# A nanobody against the UPF0235 protein A2V86_14375

An isoleucine on the first strand of the bacterial UPF0235 protein A2V86_14375 offers a binder both a hydrophobic side chain to cover and a backbone to pair with. The starting nanobody uses both. All structures and binding effects described here come from a predictive model, not from laboratory measurement.

Target sequence: MENIILKVYLQPRSSKNEIVGPYRDGIKVKVTAPPVDEKANEALIRFLSKELGIPPSQVEIIKGQRSREKTLSISGIKNLVDLPNSSKCLDFKGKIH

Starting nanobody: EVQLVESGGGVVQPGGSLRLSCAASGFTLSDYIMYWYRQAAGIERELIAYIFYNGRTDYVDSVKGRFTISRDNSENTMYLQMNSLRAEDTGLYYCAREDDNSSSWWYFLGEPDHWGQGTLVTVSS

Numbering runs sequentially along each chain and follows no antibody scheme. The isoleucine is target Ile5, and the nanobody's CDR3 loop lies along its strand from Asn3 to Lys7. CDR2 meets target Met1 and a neighboring patch around Glu60 and Ile62.

## S102P, S103D and F108R

In CDR3, Ser102 and Ser103 graze target Asp25 and Ile96, respectively, while Phe108 rests against target Ile4 and Lys78. The mutant ranks better than the start and becomes the current lead. Pro102 and Asp103 make little contact, but Arg108 hydrogen-bonds to the target's Lys78 backbone, a possible source of the gain.

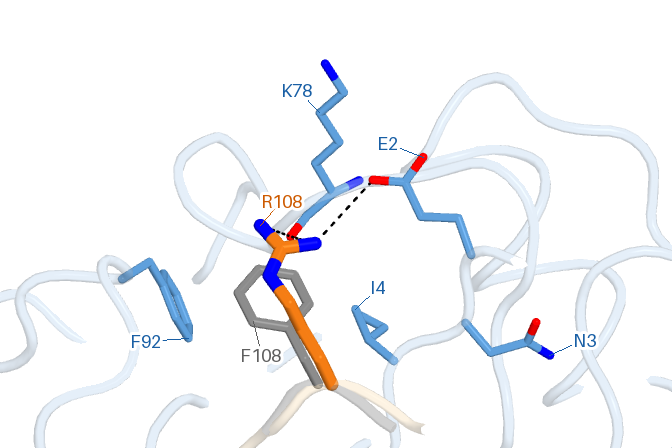
F108R beside target Ile4 and Lys78, with the old side chain gray, the new one orange and target residues blue. Only one of the repeated predictions is pictured each time, with dashes for its possible hydrogen bonds; the text goes by what most predictions agree on, which may be fewer bonds.

## D103S, R108P and L109I

Asp103 skims target Gly94 and Lys95, Arg108 holds the Lys78 backbone, and Leu109 covers target Asn3 and Ile5. The substitutions are predicted to strengthen binding and are carried forward. Ile109 keeps leucine's contacts, while Pro108 touches only lightly. Binder Tyr50, Asn54 and Trp105 gain hydrogen bonds to target Asn3, Glu60 and Lys7, respectively. Proline and β-branched isoleucine may stiffen the loop in a suitable shape.

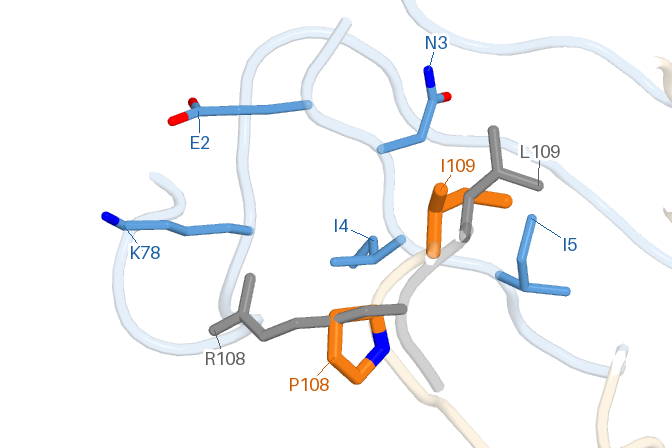
L109I and R108P near target Asn3, Ile4, Ile5 and Lys78.

## N54S, S103N and W105I

Asn54 hydrogen-bonds to target Glu60, Ser103 is peripheral, and Trp105 nestles among target residues including Leu6, Gly26, Ile27 and Leu80. This mutant ranks far worse and cannot be placed reliably. Isoleucine probably fills the tryptophan's site poorly, though the other substitutions may contribute.

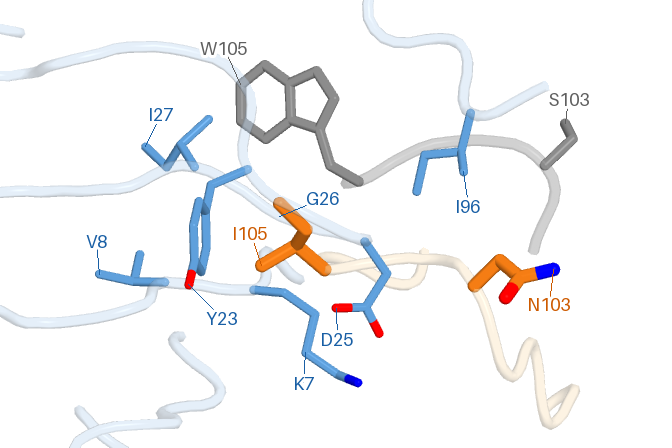
W105I and S103N overlaid on the lead's pose, near target Gly26, Ile27 and Ile96.

## Y53F, W106V and I109L

Tyr53 lies against target Ile62, Lys63 and Thr71; Trp106 against target Ile4, Leu6, Asn79 and Leu80; and Ile109 against target Asn3 and Ile5. A much weaker binder is expected, with no dependable geometry. The first and last substitutions are conservative, so suspicion falls on the hydrophobic surface lost at 106.

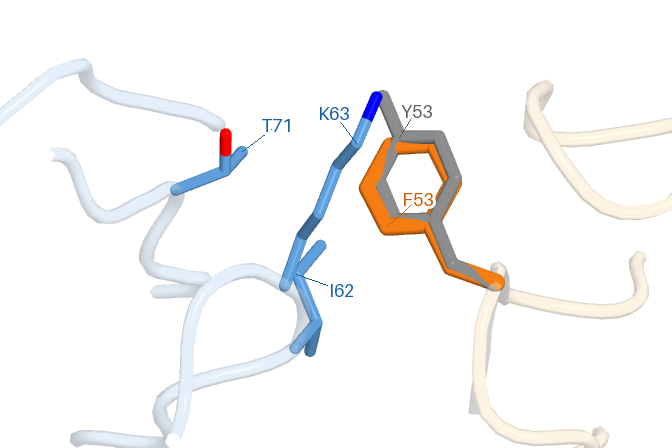
Y53F superimposed on the lead's pose, beside target Ile62, Lys63 and Thr71.

## Y107I and P108S

Tyr107 covers target Ile5 and pairs with its backbone, while Pro108 brushes target Asn3, Ile4 and Lys78. Replacing both is predicted to weaken binding greatly, and the complex becomes uncertain. Loss of the aromatic ring, of proline's rigidity or of both could unsettle the strand pairing.

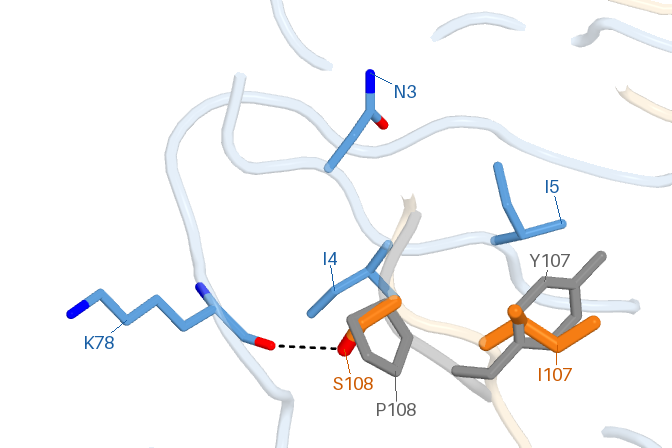
Y107I and P108S with target Asn3, Ile4, Ile5 and Lys78.

## W106L and P108R

Trp106 occupies the patch around target Ile4 and Leu80, with Pro108 at its margin. The mutant ranks far worse, and its contacts cannot be trusted. Since an earlier lead accommodates Arg108, the likelier cause is that leucine covers too little of the patch.

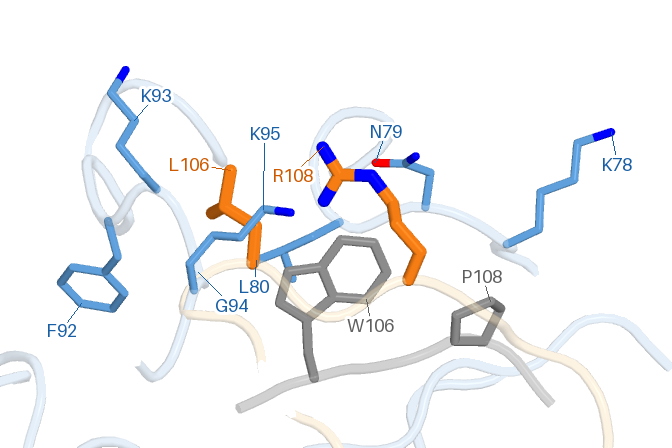
W106L and P108R overlaid on the lead's pose, near target Lys78, Asn79 and Leu80.

## Y50V, N54F and D58T

In CDR2, Tyr50 and Asp58 contact target Met1, and Tyr50 and Asn54 hydrogen-bond to target Asn3 and Glu60, respectively. Predicted binding weakens sharply, with no convincing arrangement of the chains. Valine and phenylalanine side chains cannot make those hydrogen bonds, which may explain part of the loss.

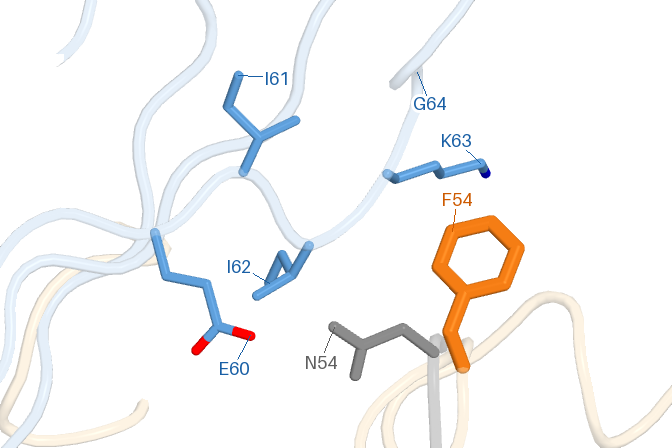
N54F set on the lead's pose, beside target Glu60, Ile62 and Lys63.

## Y59V and P102S

Tyr59 of CDR2 only grazes target Met1, and Pro102 has no lasting partner. This mutant ranks better and takes over as the current lead. Val59 stays peripheral, and Ser102 lightly meets target Lys7 and Asp25. Elsewhere, binder Phe52 reaches target Asn3, and binder Asn54 gains packing and a backbone hydrogen bond with target Ile62. The benefit may therefore be indirect, arising from how the loops settle.

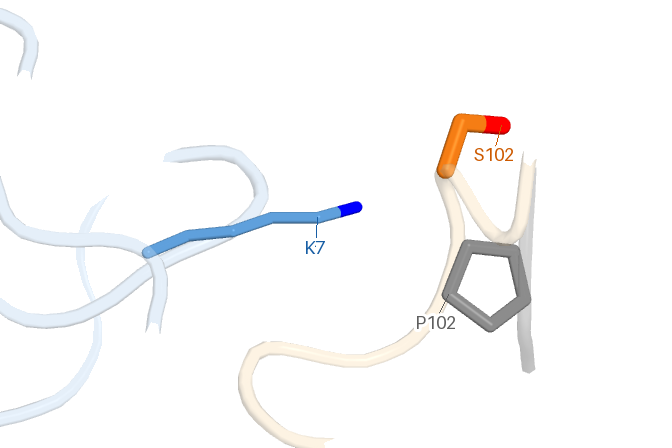
P102S near target Lys7, with the previous binder laid onto the new pose.

## S103Y and W106F

Ser103 now skims target Lys7, while Trp106 contacts target Ile4, Asn79 and Leu80. The pair of substitutions is expected to give a much weaker binder. Tyr103 makes a backbone bond to target Ile96, and Phe106 still finds hydrophobic partners, but binder Asn101 and Ser104 lose hydrogen bonds to target Lys7. The new contacts apparently fail to make up for a less well anchored loop.

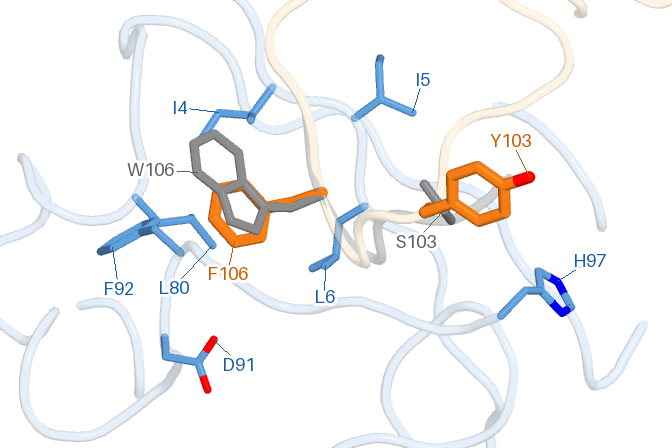
W106F and S103Y among target Ile4, Leu6, Leu80 and Phe92.

## V59Y, W106F and Y107R

Val59 sits at the edge of target Met1, while Trp106 and Tyr107 cover target Ile4 and Ile5. The result ranks far worse. Arg107 preserves tyrosine's contacts, but Phe106 misses target Asn79, and hydrogen bonds to target Ile62 and Lys7 disappear. Both Phe106 mutants fare poorly, suggesting that a smaller aromatic ring is insufficient, although neither isolates it.

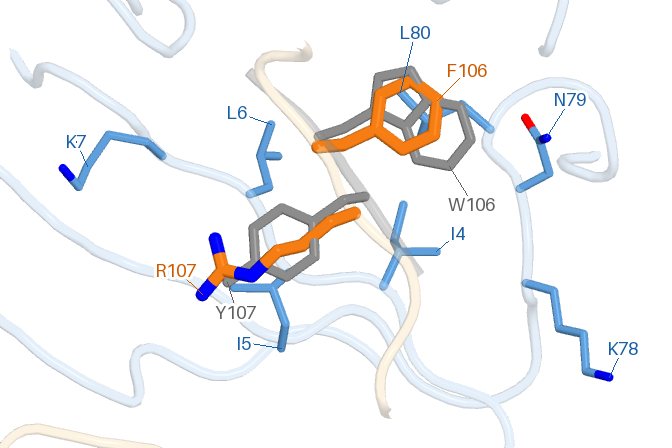
W106F and Y107R beside target Ile4, Ile5, Asn79 and Leu80.

## Y53Q, R56K and P108D

Tyr53 leans on target Ile62 and Lys63, Arg56 forms a salt bridge with target Glu60, and Pro108 makes glancing contacts. These substitutions are predicted to weaken binding greatly, leaving the orientation unresolved. Lysine retains the charge, so lost ring packing, altered salt-bridge geometry or a looser CDR3 are all plausible causes.

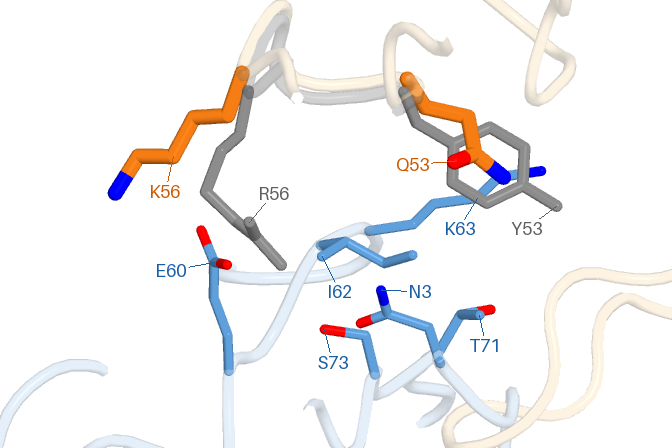
R56K and Y53Q overlaid on the lead's pose, near target Glu60, Ile62 and Lys63.

## Y50F, D58S and Y107F

Tyr50 and Asp58 flank target Met1, Tyr50 also bonds to target Asn3, and Tyr107 covers target Ile5. The ranking is essentially unchanged, and the current lead stays. Both phenylalanines preserve the packing, while Ser58 makes only slight contact. Hydrogen bonds from binder positions 50 and 54 are lost. The rings at 50 and 107 seem to matter more than their hydroxyls.

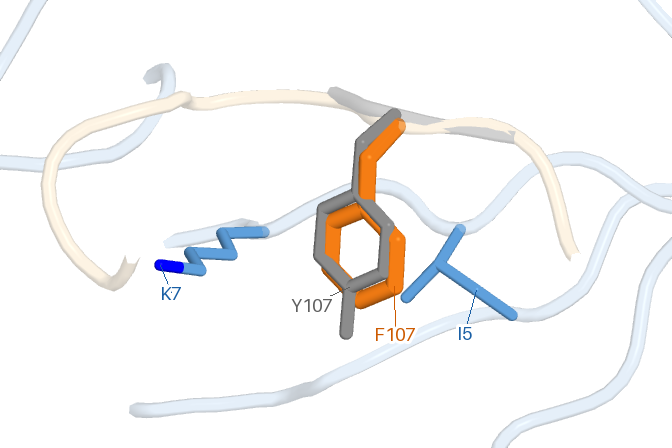
Y107F next to target Ile5 and Lys7.

## Y50L, W105Y and I109L

Tyr50 and Ile109 both meet target Asn3, and Trp105 lies among target Leu6, Gly26, Ile27, Leu80 and Cys89. This mutant ranks far worse and yields no trustworthy complex. Tyrosine may be too small and polar for the tryptophan's site, but removing the ring at 50 could also be costly.

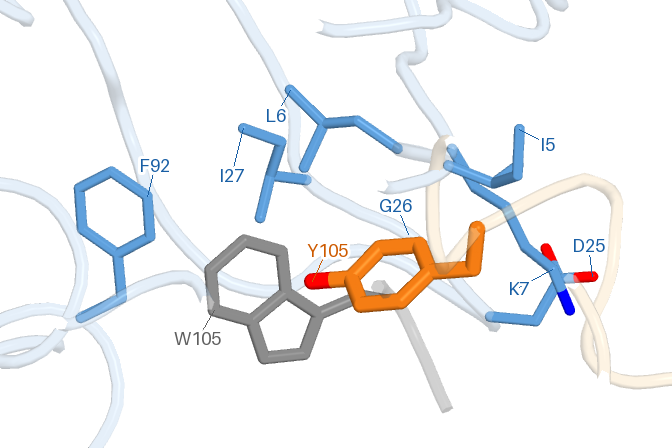
W105Y superimposed on the lead's pose, near target Leu6, Gly26 and Ile27.

## V59Y, S103D and I109V

Val59 and Ser103 lightly touch target Met1 and Lys7, respectively; Ile109 pairs with the backbone of target Asn3 and contacts Ile5. A weaker binder is expected. Val109 keeps the same partners, Tyr59 remains marginal and Asp103 has no persistent contact. These small differences do not clearly explain the decline.

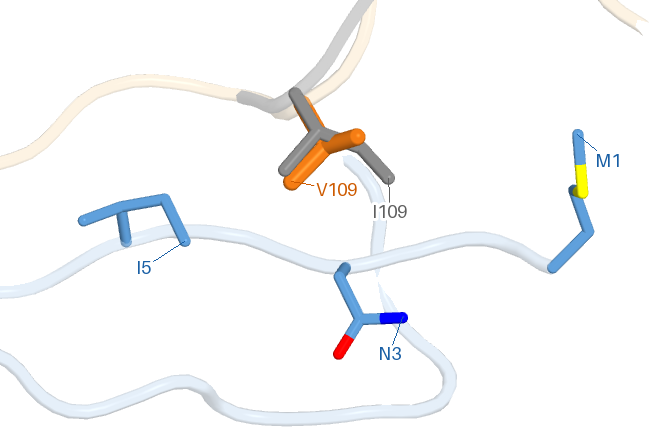
I109V beside target Met1, Asn3 and Ile5.

## I33V, N101E and Y107V

Ile33 of CDR1 and Tyr107 both press against target Ile5, while Asn101 hydrogen-bonds to target Lys7. The substitutions are predicted to weaken binding severely, and no reliable placement emerges. Shrinking both side chains may leave the target's Ile5 poorly covered, though the new charge at 101 cannot be excluded.

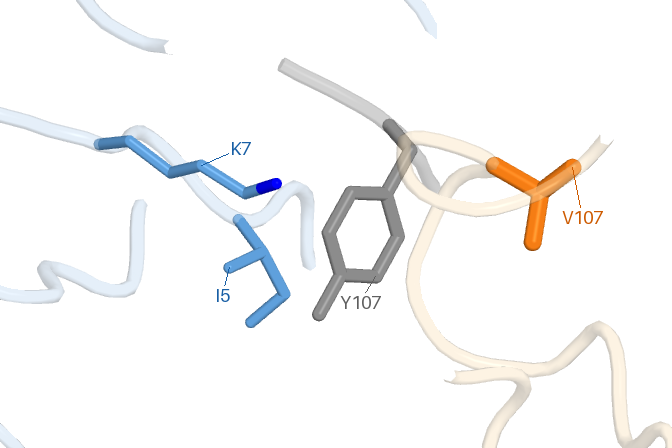
Y107V set on the lead's pose, beside target Ile5 and Lys7.

## Y50G, D58E and I109L

Tyr50, Asp58 and Ile109 gather around target Met1 and Asn3. The mutant ranks far worse, with its binding mode in doubt. Leu109 is compatible with the starting interface, so the more probable culprit is glycine, which removes all side-chain packing at 50.

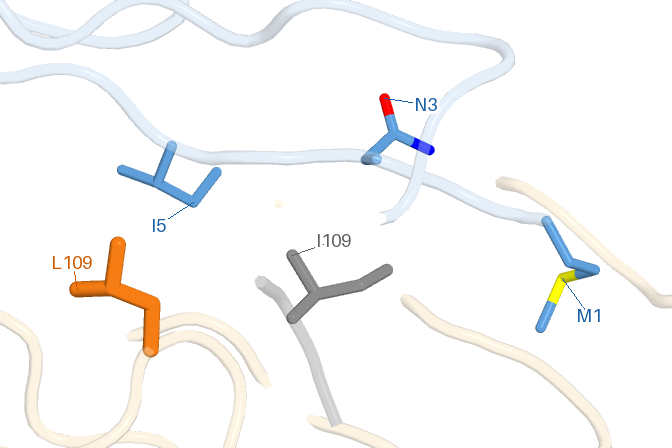
I109L overlaid on the lead's pose, near target Met1, Asn3 and Ile5.

## N101Y and W105Q

Asn101 and Trp105 both hydrogen-bond to target Lys7, and the tryptophan ring fills the adjoining hydrophobic site. The mutant is expected to be a much weaker binder. Both bonds survive, but the nanobody shifts, and Gln105 keeps target Gly26 and Ile27 while losing Leu6, Leu80 and Cys89. Backbone pairing apparently cannot compensate for lost nonpolar packing.

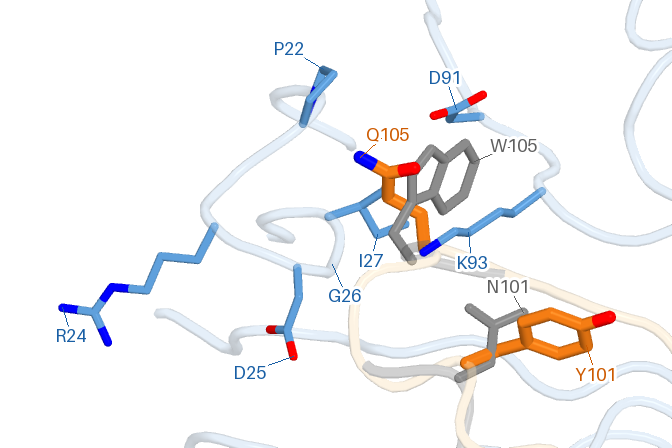
W105Q and N101Y near target Asp25, Gly26 and Ile27.

## N54H and W105Y

Asn54 bonds to target Glu60 and Ile62, while Trp105 reaches from target Gly26 to Leu80. This combination ranks far worse and has no credible docked structure. The result fits a need for tryptophan at 105, although the bulkier histidine may also disturb CDR2.

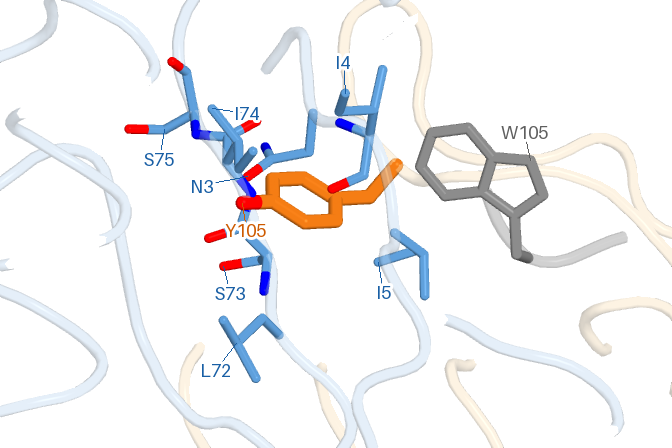
W105Y laid onto the lead's pose, with target Asn3, Ile5 and Ser73 drawn.

## The final design

The best design overall is the lead produced by Y59V and P102S. It ranks far better than the start, and its interface is predicted with confidence. Because positions 102 and 103 return to serine, its net substitutions are Y59V, F108P and L109I.

Final nanobody: EVQLVESGGGVVQPGGSLRLSCAASGFTLSDYIMYWYRQAAGIERELIAYIFYNGRTDVVDSVKGRFTISRDNSENTMYLQMNSLRAEDTGLYYCAREDDNSSSWWYPIGEPDHWGQGTLVTVSS

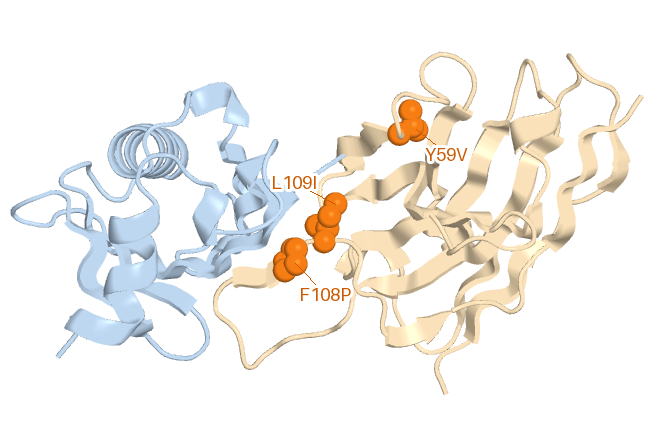
The final complex, with the target pale blue, the binder pale orange and side chains that differ from the start as orange spheres.

## What this target wants from a binder

The predictions favor a CDR3 that extends the target's sheet, with the backbones of binder residues 105, 107 and 109 paired to target Lys7, Ile5 and Asn3. Tryptophans at 105 and 106 cover the hydrophobic surface around target Ile4, Leu6, Ile27 and Leu80. Position 107 suits tyrosine or phenylalanine, which joins binder Ile33 over target Ile5. Proline at 108 and isoleucine at 109 are favored in combination.

In CDR2, the preferred arrangement places an aromatic ring at 50 against target Met1, and Phe52 and Tyr53 against target Ile62. Binder Asn54 and Arg56 supply a hydrogen bond and a salt bridge to target Glu60. Peripheral Val59 and Ser102 may help indirectly.

The predictions argue against shrinking either tryptophan, even to another aromatic residue, and against removing the rings at 50, 53 or 107. Every mutant carries several substitutions, so these preferences are inferences, firmest where the pattern recurs, at 50, 105, 106 and 107.